Student: The target is deoxyuridine 5'-triphosphate nucleotidohydrolase (dUTPase), the enzyme that breaks down dUTP and so helps keep uracil out of DNA. The binder is an antibody Fv, a VH and a VL, with residues counted sequentially along each chain.
The target sequence: MGSNIPSLQVKKLVDTARAPTRGSAFAAGYDIYSAKETVIPAKGKALVDTGIAIAVPEGTYGRVAPRSGLASKHFIDTGAGVIDADYRGEVKVLLFNFSDVDFTINEGDRIAQLVLERIYTPEVEVVEELAESVRGAGGFGSTGN
The starting Fv: VH: QVQLQHSGGGLEQPGGSLRISCAASGFTVGNYHMSWVRQAPGKGLQWVSTITADRGQTHYADSVRGRFTVSRDTSKNMVYLQMNSLRVEDTALYYCVKEHITPDFWGQGTLVTVSS VL: DIQMTQSPATLSVSPGETVTLSCRASQSVENELAWYRHKAGQAPMILVSGGSERASGAPARFSGSGYGTEFTLTITSLQSEDFAVYYCLQHYSYPYTFGQGTKVEVK

In silico complex, binder last:
């Protein structure tokens, strides 16, 4: 699990960029920093520059997740947020502001977290029938309880 | 330049009332959480109350709930703390604090003394 | 309520020394932890935000670390203005709570 995982490669694109960091050895995500001041309008959105490009390890994707404090105390949430393993453009963070007041992101603020998640991407096979399962089509208790 | 100017401190009797004020410049009060923090003589810092940016929701320490009211006047860029039913233990230096993500800027404080 | 416990209560040191102050939360505050320096007769000054980010305007000799329940503030090469009381604050949940403070004084 540990050292045999490929590293997260990061390229700084501007002088104000900061590399992602983990708050602790067990943190699920990497803190992502804003490269410049950006105002997120009340009840609006903004695309915030991070000034970095990344190479997400193959077999994973990057998920941009909200910071709990920004979400709970300032009504800031992330949108979109899937970073494919072959994406090499600047990572930009889409932030929604559900509050009635403008919210200022300062240069160097922690604006989101990046979580690397293992995924399985098999070929899609279209079938006429699906094999039965214990649950079947039931979402409403159809497995006999 | 961010500044927080205090006013309204002074001496009161137990059971009395006092309103203290904080005038902000260099930022719009309504866009930030604003807090009151106090320090009683010889004691550490104690959070008293917060008024939030969005919708002006208010929160209070248990020791002051029901007696103190935090409010703001965004047209005058002011924050207020109305202190009713004062007790001797409310004697303290009261600070107004601006909060962007973190409580990050403090005024110089105003002294409230409650004694008989 | 989240209890914040600072240690040591008092630290006697000489100028130029490096010191480490500790702050422990009774439950996780994630990174919603700030450090302040408070000199008598002055307003508290923020040194570290988010557990580990040196605040704008704070001298480079201050650094913070920690996440969750255990946090430290390190001051390298103490200056005369650093002999003061230091507080940690959790602002993760209401009520916000400070530690009791660490007094750093001249040996």
């Amino acid at each position: 699990m540990g050292s045999n995982i490929p590293s997260l490669q990061v390229k700084k694109l501007v002088d104000t960029a900061r590399a992602p960091t983990r708050g602790s050895a067990f943190a699920a995500g990497y803190d992502i920093y804003s490269a410049k001041e950006t105002v997120i309008p009340a009840k609006g959105k903004a695309l915030v520059d991070t000034g970095i490009a990344i190479a997400v390890p193959e077999g994973t994707y990057g998920r941009v997740a909200p910071r709990s404090g920004l979400a709970s105390k300032h009504f800031i949430d992330t949108g979109a947020g899937v970073i494919d393993a072959d994406y090499r453009g600047e990572v930009k963070v889409l932030l929604f502001n559900f509050s009635d007041v403008d919210f200022t992101i300062n240069e160097g603020d922690r604006i989101a977290q990046l979580v690397l998640e293992r995924i399985y991407t098999p070929e899609v096979e279209v079938v006429e029938e699906l094999a039965e399962s214990v649950r079947g089509a039931g979402g409403f208790g159809s497995t006999g309880n | 330049q961010v500044q927080l100017q205090h006013s309204g401190g002074g001496l009161e009797q137990p059971g009395g009332s006092l309103r203290i004020s904080c005038a902000a410049s260099g930022f719009t009060v309504g866009n930030y959480h604003m807090s009151w923090v106090r320090q009683a003589p010889g004691k550490g810092l104690q959070w008293v109350s917060t008024i939030t940016a969005d919708r002006g929701q208010t929160h209070y320490a248990d020791s002051v709930r029901g007696r103190f009211t935090v409010s703001r006047d965004t047209s005058k860029n002011m924050v207020y703390l109305q202190m009713n039913s004062l007790r001797v233990e409310d004697t303290a230096l009261y600070y107004c604090v601006k909060e962007h993500i973190t409580p990050d800027f403090w005024g110089q404080g105003t002294l409230v003394t409650v004694s008989s | 309520d989240i209890q914040m416990t600072q240690s040591p209560a008092t630290l006697s040191v000489s100028p130029g020394e490096t010191v480490t102050l500790s702050c422990r939360a009774s439950q996780s505050v994630e990174n919603e932890l700030a450090w302040y320096r408070h000199k008598a007769g002055q307003a508290p000054m923020i040194l570290v935000s988010g557990g580990s980010e040196r605040a704008s305007g704070a001298p480079a000799r201050f650094s913070g670390s920690g996440y969750g329940t255990e946090f430290t503030l390190t001051i390298t090469s103490l200056q005369s203005e650093d002999f003061a009381v230091y507080y940690c604050l959790q602002h993760y949940s209401y009520p916000y709570t400070f530690g009791q403070g660490t007094k750093v004084e001249v040996k």
How does this design sit on the enzyme?

Tutor: Every structure and every binding outcome we discuss is a computer prediction; none has been measured. I write H: and L: for the antibody chains and "target" for the enzyme. In the model, the heavy chain covers one end of a target helix and the loop from Ser99 to Asp102. H:His33 hydrogen-bonds to the backbone of target Lys73 and lies against His74, H:Glu99 forms a salt bridge with Lys73, and H:Ile101 rests on Leu70 and Phe103. H:Asp54 touches Phe75 and Ser99 and bonds to the backbone of Asp100, although its negative charge sits near that of Asp100. H:His100 reaches Phe103, Thr104 and Asp109. On the light chain, L:Glu30 bonds to Ser68, L:Tyr96 to Lys73, and L:Gly50, L:Ser52 and L:Glu53 gather around Arg110, with L:Glu53 also reaching Arg18 and Tyr33.

Student: Take H:H33L + H:E99V + L:G50A first, in CDR-H1, CDR-H3 and CDR-L2. What happens?

Tutor: This mutant comes out far behind in the prediction, so the starting design remains the template. The model gives no reliable placement for the new side chains, so there are no new contacts to compare. A plausible reason is that Leu and Val, being nonpolar, cannot replace the hydrogen bond and salt bridge that H:His33 and H:Glu99 make to target Lys73. The three effects cannot be separated.

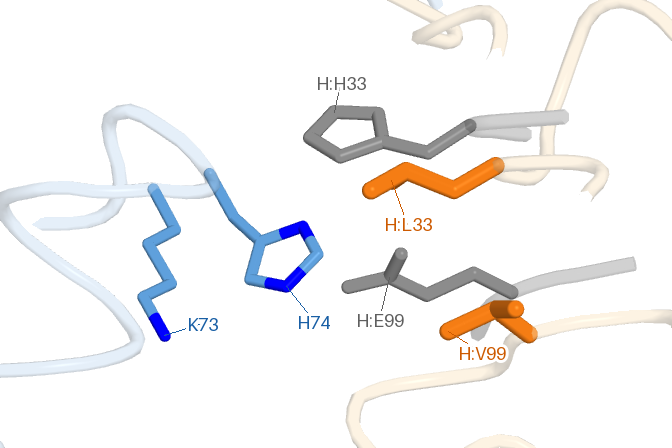
H:H33L and H:E99V near target Lys73 and His74, with the old side chains in gray, the new ones in orange and the target in blue. Throughout, dashed lines are the polar contacts of just the one model drawn; a bond that most other predictions lack is treated as absent in the text.

Student: And H:R55K + H:I101S + L:N31D? Those are in CDR-H2, CDR-H3 and CDR-L1.

Tutor: Far behind again, and the template stands. This pose is unreliable too. In the template, H:Arg55 and L:Asn31 make only marginal contact, whereas H:Ile101 sits on target Leu70 and Phe103. Small, polar Ser would be a poor match for that greasy pair, which may account for much of the loss, but the mutant doesn't isolate it.

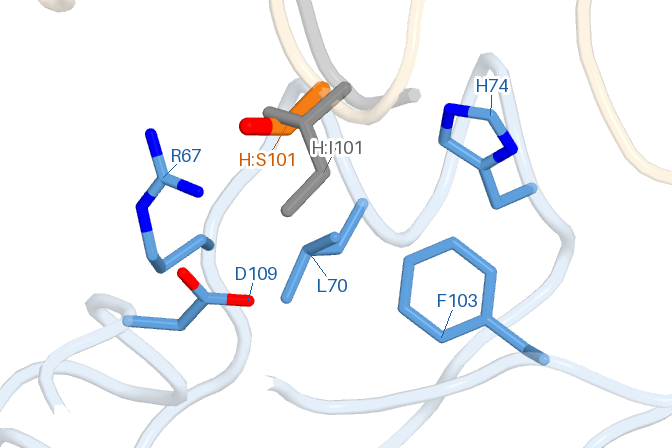
H:I101S near target Arg67, Leu70, His74, Phe103 and Asp109.

Student: What about H:D54N + H:I101L + L:G50I?

Tutor: It is expected to hurt, so the template is unchanged. The contacts look well preserved. H:Asn54 still touches target Phe75 and Ser99 and bonds to the Asp100 backbone, now without the like charge. L:Ile50 keeps its backbone bond to Arg110 and adds side-chain contact there. H:Leu101, however, stays on Leu70 but exchanges Phe103 for Asp109. Losing that greasy contact is one possible reason.

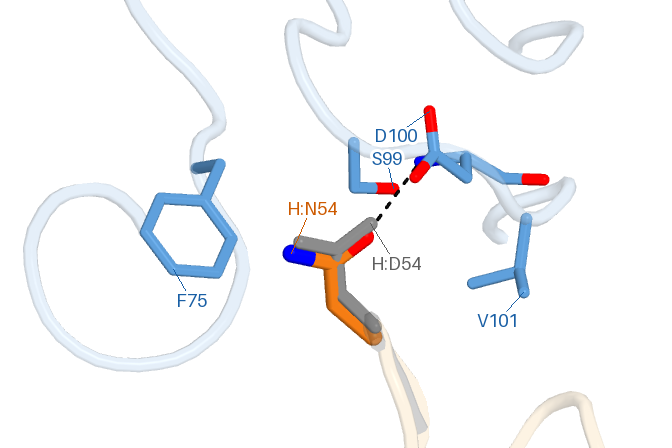
H:D54N near target Phe75, Ser99, Asp100 and Val101.

Student: Next, H:H33G + H:D54S + L:Y96F, the last of these in CDR-L3.

Tutor: The prediction puts this mutant behind, and the template is kept. H:Gly33 has no side chain to reach target Lys73 or His74. H:Ser54 bonds to Asp100 but no longer touches Phe75 or Ser99. L:Phe96 lacks the hydroxyl of Tyr and loses its bond to Lys73, and the H:Glu99 salt bridge to Lys73 disappears as well. H:Arg55 and L:Tyr92 gain backbone bonds, to Asp100 and Lys73. The likely problem is that smaller or less polar side chains leave too much contact unreplaced.

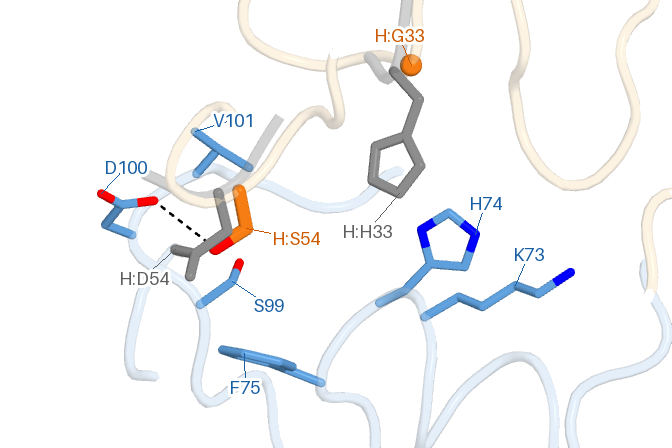
H:H33G and H:D54S near target Lys73, His74, Phe75, Ser99, Asp100 and Val101.

Student: How does H:H100N + L:S52A fare, in CDR-H3 and CDR-L2?

Tutor: It comes out behind, leaving the template in place. H:Asn100 stays on target Phe103, still bonds to the Thr104 backbone, and gains a bond from its own backbone to His74, but it gives up Asp109. L:Ala52 has no polar group with which to keep the bond to Arg110. L:Glu32 picks up a salt bridge with Arg67. The two lost polar contacts may outweigh the gains.

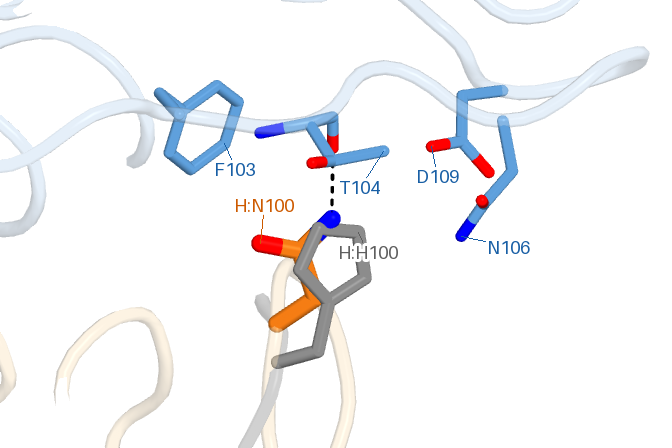
H:H100N near target Phe103, Thr104, Asn106 and Asp109.

Student: Now H:N31Q + H:H33Y + L:N31D, two substitutions in CDR-H1 and one in CDR-L1.

Tutor: This one is ahead in the prediction and becomes the new template. H:Tyr33 repeats what His did, bonding to the target Lys73 backbone and lying on His74. H:Gln31 remains marginal. L:Asp31 gains a salt bridge with Arg67, despite sitting near the negative charge of target Asp31, while H:His100 loses its bond to the Thr104 backbone. The new charge pair is a reasonable explanation, though L:N31D was also part of a mutant that fell far behind, so company matters.

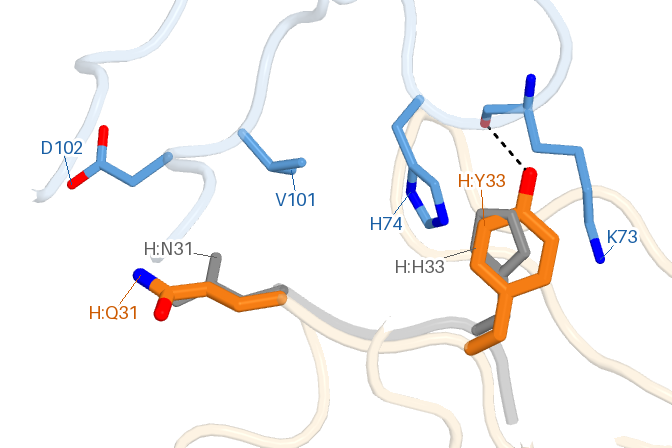
H:N31Q and H:H33Y near target Lys73, His74, Val101 and Asp102.

Student: On that template, what do H:G30M + H:D54N + L:E32S + L:Y96E do?

Tutor: Together they are expected to hurt, and the template doesn't change. H:Met30 gains contact with target Val101. H:Asn54 keeps its bond to the Asp100 backbone but moves from Phe75 and Ser99 to Asp100 and Val101. On the light chain, Ser32 drops the salt bridge that Glu32 makes with Lys73 in this template, and Glu96 loses Tyr's bond to the same lysine. Weaker light-chain pairing with Lys73 is the likeliest reason the contacts offer.

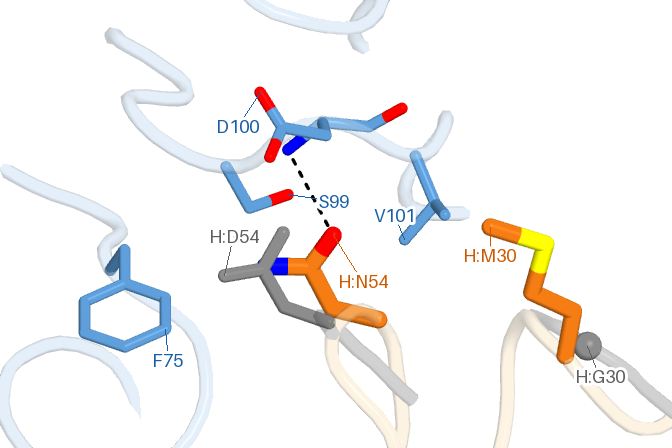
H:G30M and H:D54N near target Phe75, Ser99, Asp100 and Val101.

Student: Then L:D31G + L:G50P + L:E53R, all on the light chain?

Tutor: Behind, so the same template carries on. L:Gly31 cannot pair with target Arg67. L:Pro50 keeps the backbone bond to Arg110. L:Arg53 still touches Tyr33, but it replaces a salt bridge to Arg18 with a like charge and leaves Arg110. The L:Glu32 salt bridge to Lys73 goes too. Taking negative charge away from a positive patch, and adding positive charge to it, would plausibly weaken binding.

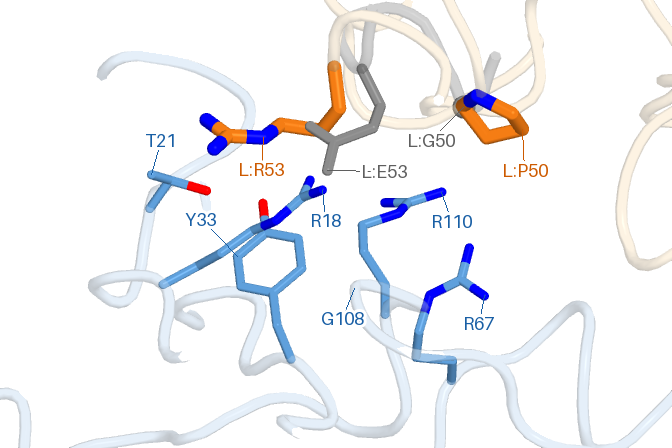
L:G50P and L:E53R near target Arg18, Thr21, Tyr33, Arg67, Gly108 and Arg110.

Student: What about L:G50E + L:Y94F, in CDR-L2 and CDR-L3?

Tutor: The mutant comes out ahead and is the template from here on. L:Glu50 forms a salt bridge with target Arg67, keeps the backbone bond to Arg110 and adds side-chain contact there. Residue L:94 has no steady target contact as either Tyr or Phe. An acid facing two arginines is the natural explanation, although L:Y94F was never tested apart from it.

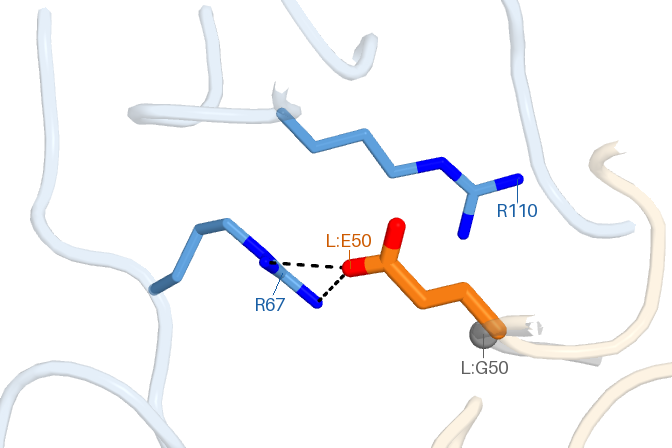
L:G50E near target Arg67 and Arg110.

Student: Next, H:G30S + H:D54H + L:E53L + L:Y96V.

Tutor: Ahead once more, and this mutant takes over as the template. H:Ser30 stays marginal. H:His54 keeps target Phe75, Ser99 and the bond to the Asp100 backbone, and adds contact and a hydrogen bond to Asp100 itself. L:Leu53 gives up salt bridges to Arg18 and Arg110 and a bond to Tyr33, keeping only contact with Arg110; L:Val96 loses the bond to Lys73. So the light chain sheds polar contacts, and the gain may come from replacing a repelling acid at H:54 with His.

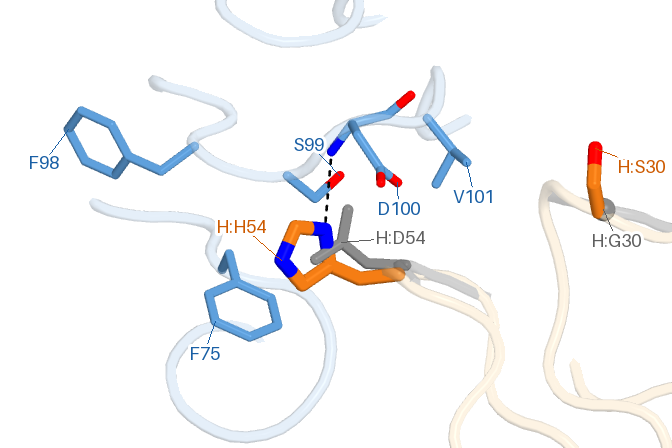
H:G30S and H:D54H near target Phe75, Phe98, Ser99, Asp100 and Val101.

Student: And H:A53L + L:D31E, next door to H:His54 and back in CDR-L1?

Tutor: This is predicted to fall behind, so the template holds. H:Leu53 gains target His74 and Val101, but neighboring H:His54 loses Phe75, Ser99 and its bond to the Asp100 backbone, picking up only Val101. L:Glu31 keeps the salt bridge to Arg67 but not the one to Arg110 that Asp31 makes in this template. Perhaps the bulkier Leu disturbs H:His54.

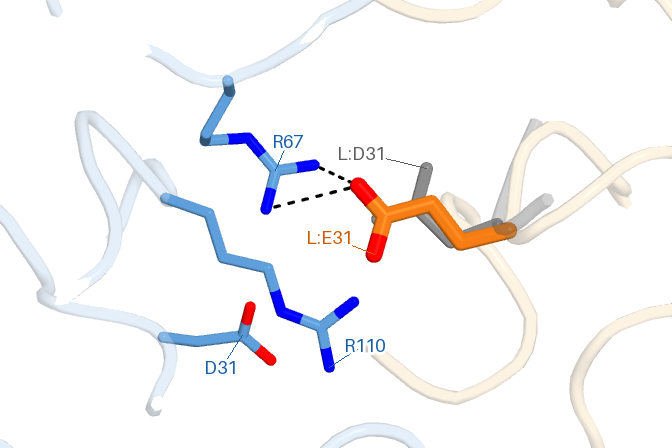
L:D31E near target Asp31, Arg67 and Arg110.

Student: How about H:Y32R + L:E30Q + L:L53F + L:H91N?

Tutor: Far behind, with the template retained. L:Gln30 loses the bond to target Ser68. L:Asn91 keeps its backbone bond to Lys73 but not the second bond His91 makes there. L:Phe53 touches Tyr33 as well as Arg110, and H:Arg32 is as marginal as Tyr was. Elsewhere, H:Ile101 loses Phe103 and Asp109, while H:Arg55 gains a backbone bond to Asp100. The lost polar and greasy contacts fit a drop, but no single substitution can be blamed.

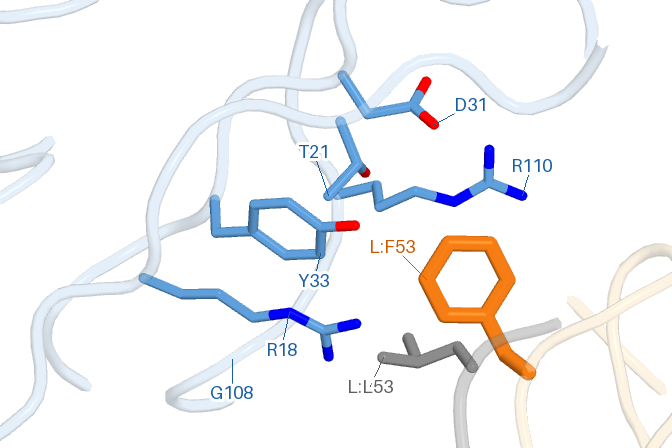
L:L53F near target Arg18, Thr21, Asp31, Tyr33, Gly108 and Arg110.

Student: Then H:H54R + L:D31W + L:E32Q?

Tutor: It also lands far behind, and the template survives. H:Arg54 stays on target Phe75 and Ser99 and adds Val101, but loses both hydrogen bonds at Asp100. L:Trp31 gives up the salt bridges to Arg67 and Arg110, and L:Gln32 keeps only a hydrogen bond to Lys73 where Glu had a salt bridge. Removing two light-chain acids that face basic residues probably costs a good deal.

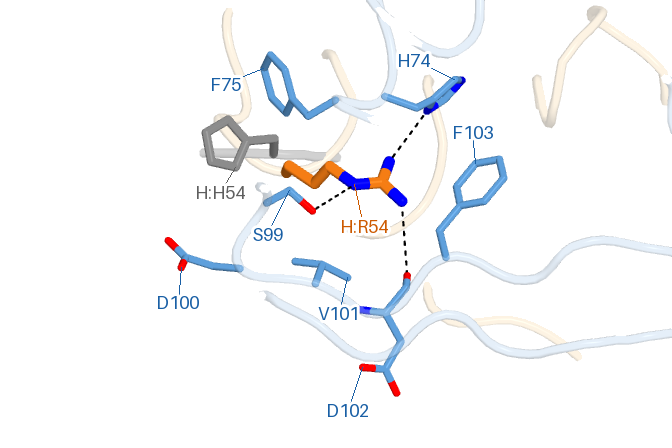
H:H54R near target His74, Phe75, Ser99, Asp100, Val101, Asp102 and Phe103.

Student: H:Q31M + L:L53W puts a larger side chain at L:53. What does that do?

Tutor: The pair comes out far behind, so the template stays. H:Met31 now rests on target Asp102, an awkward partner for a greasy side chain. L:Trp53 shifts from Arg110 to Arg18 and Gly108. H:His100 even gains a bond to the Thr104 backbone. These contacts don't explain so large a drop.

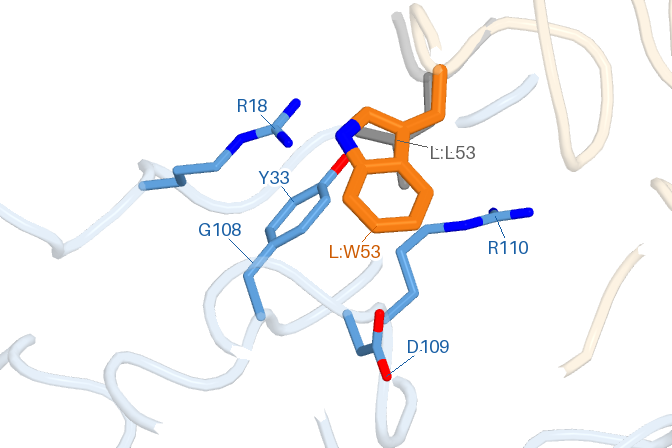
L:L53W near target Arg18, Tyr33, Gly108, Asp109 and Arg110.

Student: And H:Y33F + L:D31E + L:Y92R?

Tutor: Roughly level with the template in the prediction, so nothing is carried forward. H:Phe33 still lies on target Lys73 and His74 but loses Tyr's bond to the Lys73 backbone. L:Glu31 again holds Arg67 without Arg110. L:Arg92 gains a bond to Ser68. Gains and losses may roughly cancel.

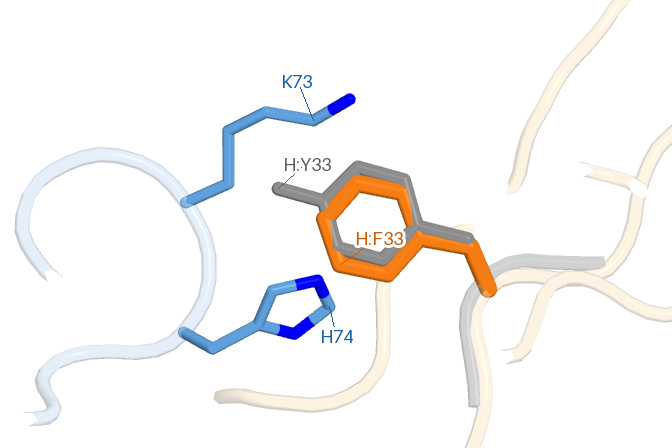
H:Y33F near target Lys73 and His74.

Student: So which design finishes as the best?

Tutor: The mutant that brought in H:D54H and L:E53L. It is predicted to be far ahead of the starting design, with a confident modelled interface.
The final Fv: VH: QVQLQHSGGGLEQPGGSLRISCAASGFTVSQYYMSWVRQAPGKGLQWVSTITAHRGQTHYADSVRGRFTVSRDTSKNMVYLQMNSLRVEDTALYYCVKEHITPDFWGQGTLVTVSS VL: DIQMTQSPATLSVSPGETVTLSCRASQSVEDELAWYRHKAGQAPMILVSEGSLRASGAPARFSGSGYGTEFTLTITSLQSEDFAVYYCLQHYSFPVTFGQGTKVEVK

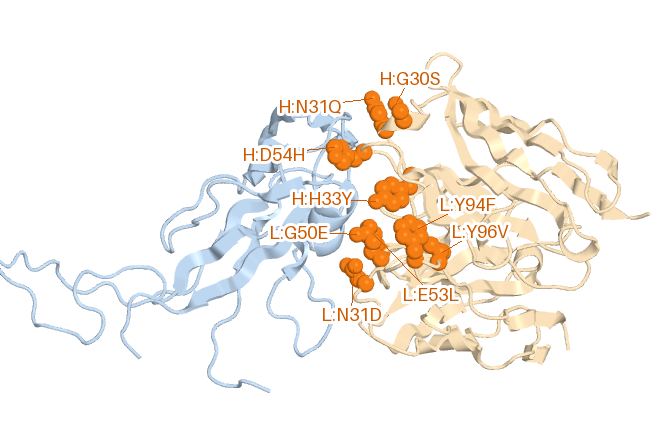
The whole final complex, with the target in pale blue, the binder in pale orange and the side chains that differ from the start as orange spheres.

Student: What does this target want from a binder?

Tutor: The predictions favor acids on the light chain facing the target's basic residues: Glu at L:50 for Arg67 and Arg110, Asp at L:31 for the same pair, and Glu at L:32 for Lys73. Ala, Ile and Pro at L:50 all appear in mutants that fall behind, as do Gly and Trp at L:31; Glu at L:31 appears once behind and once level. Glu at L:30, bonding to Ser68, also looks worth keeping.

On the heavy chain, they favor an aromatic residue at H:33 against Lys73 and His74. Tyr is in the best design and Phe in the level mutant, while Leu and Gly occur only in mutants that fall behind. At H:54, His suits the Asp100 loop; Asn, Ser and Arg all sit in losing combinations. H:101 should stay greasy, preferably Ile, to cover Leu70 and Phe103, and His at H:100 is the safer choice.

Some contacts seem expendable: the best design does without the Tyr bond at L:96 and the salt bridges at L:53, where Leu is favored over Arg, Phe or Trp. What to avoid is positive charge beside Arg18, bulk at H:53, and loss of the light-chain acids. Since the substitutions were tested in groups, treat each of these as a lean, not a proof.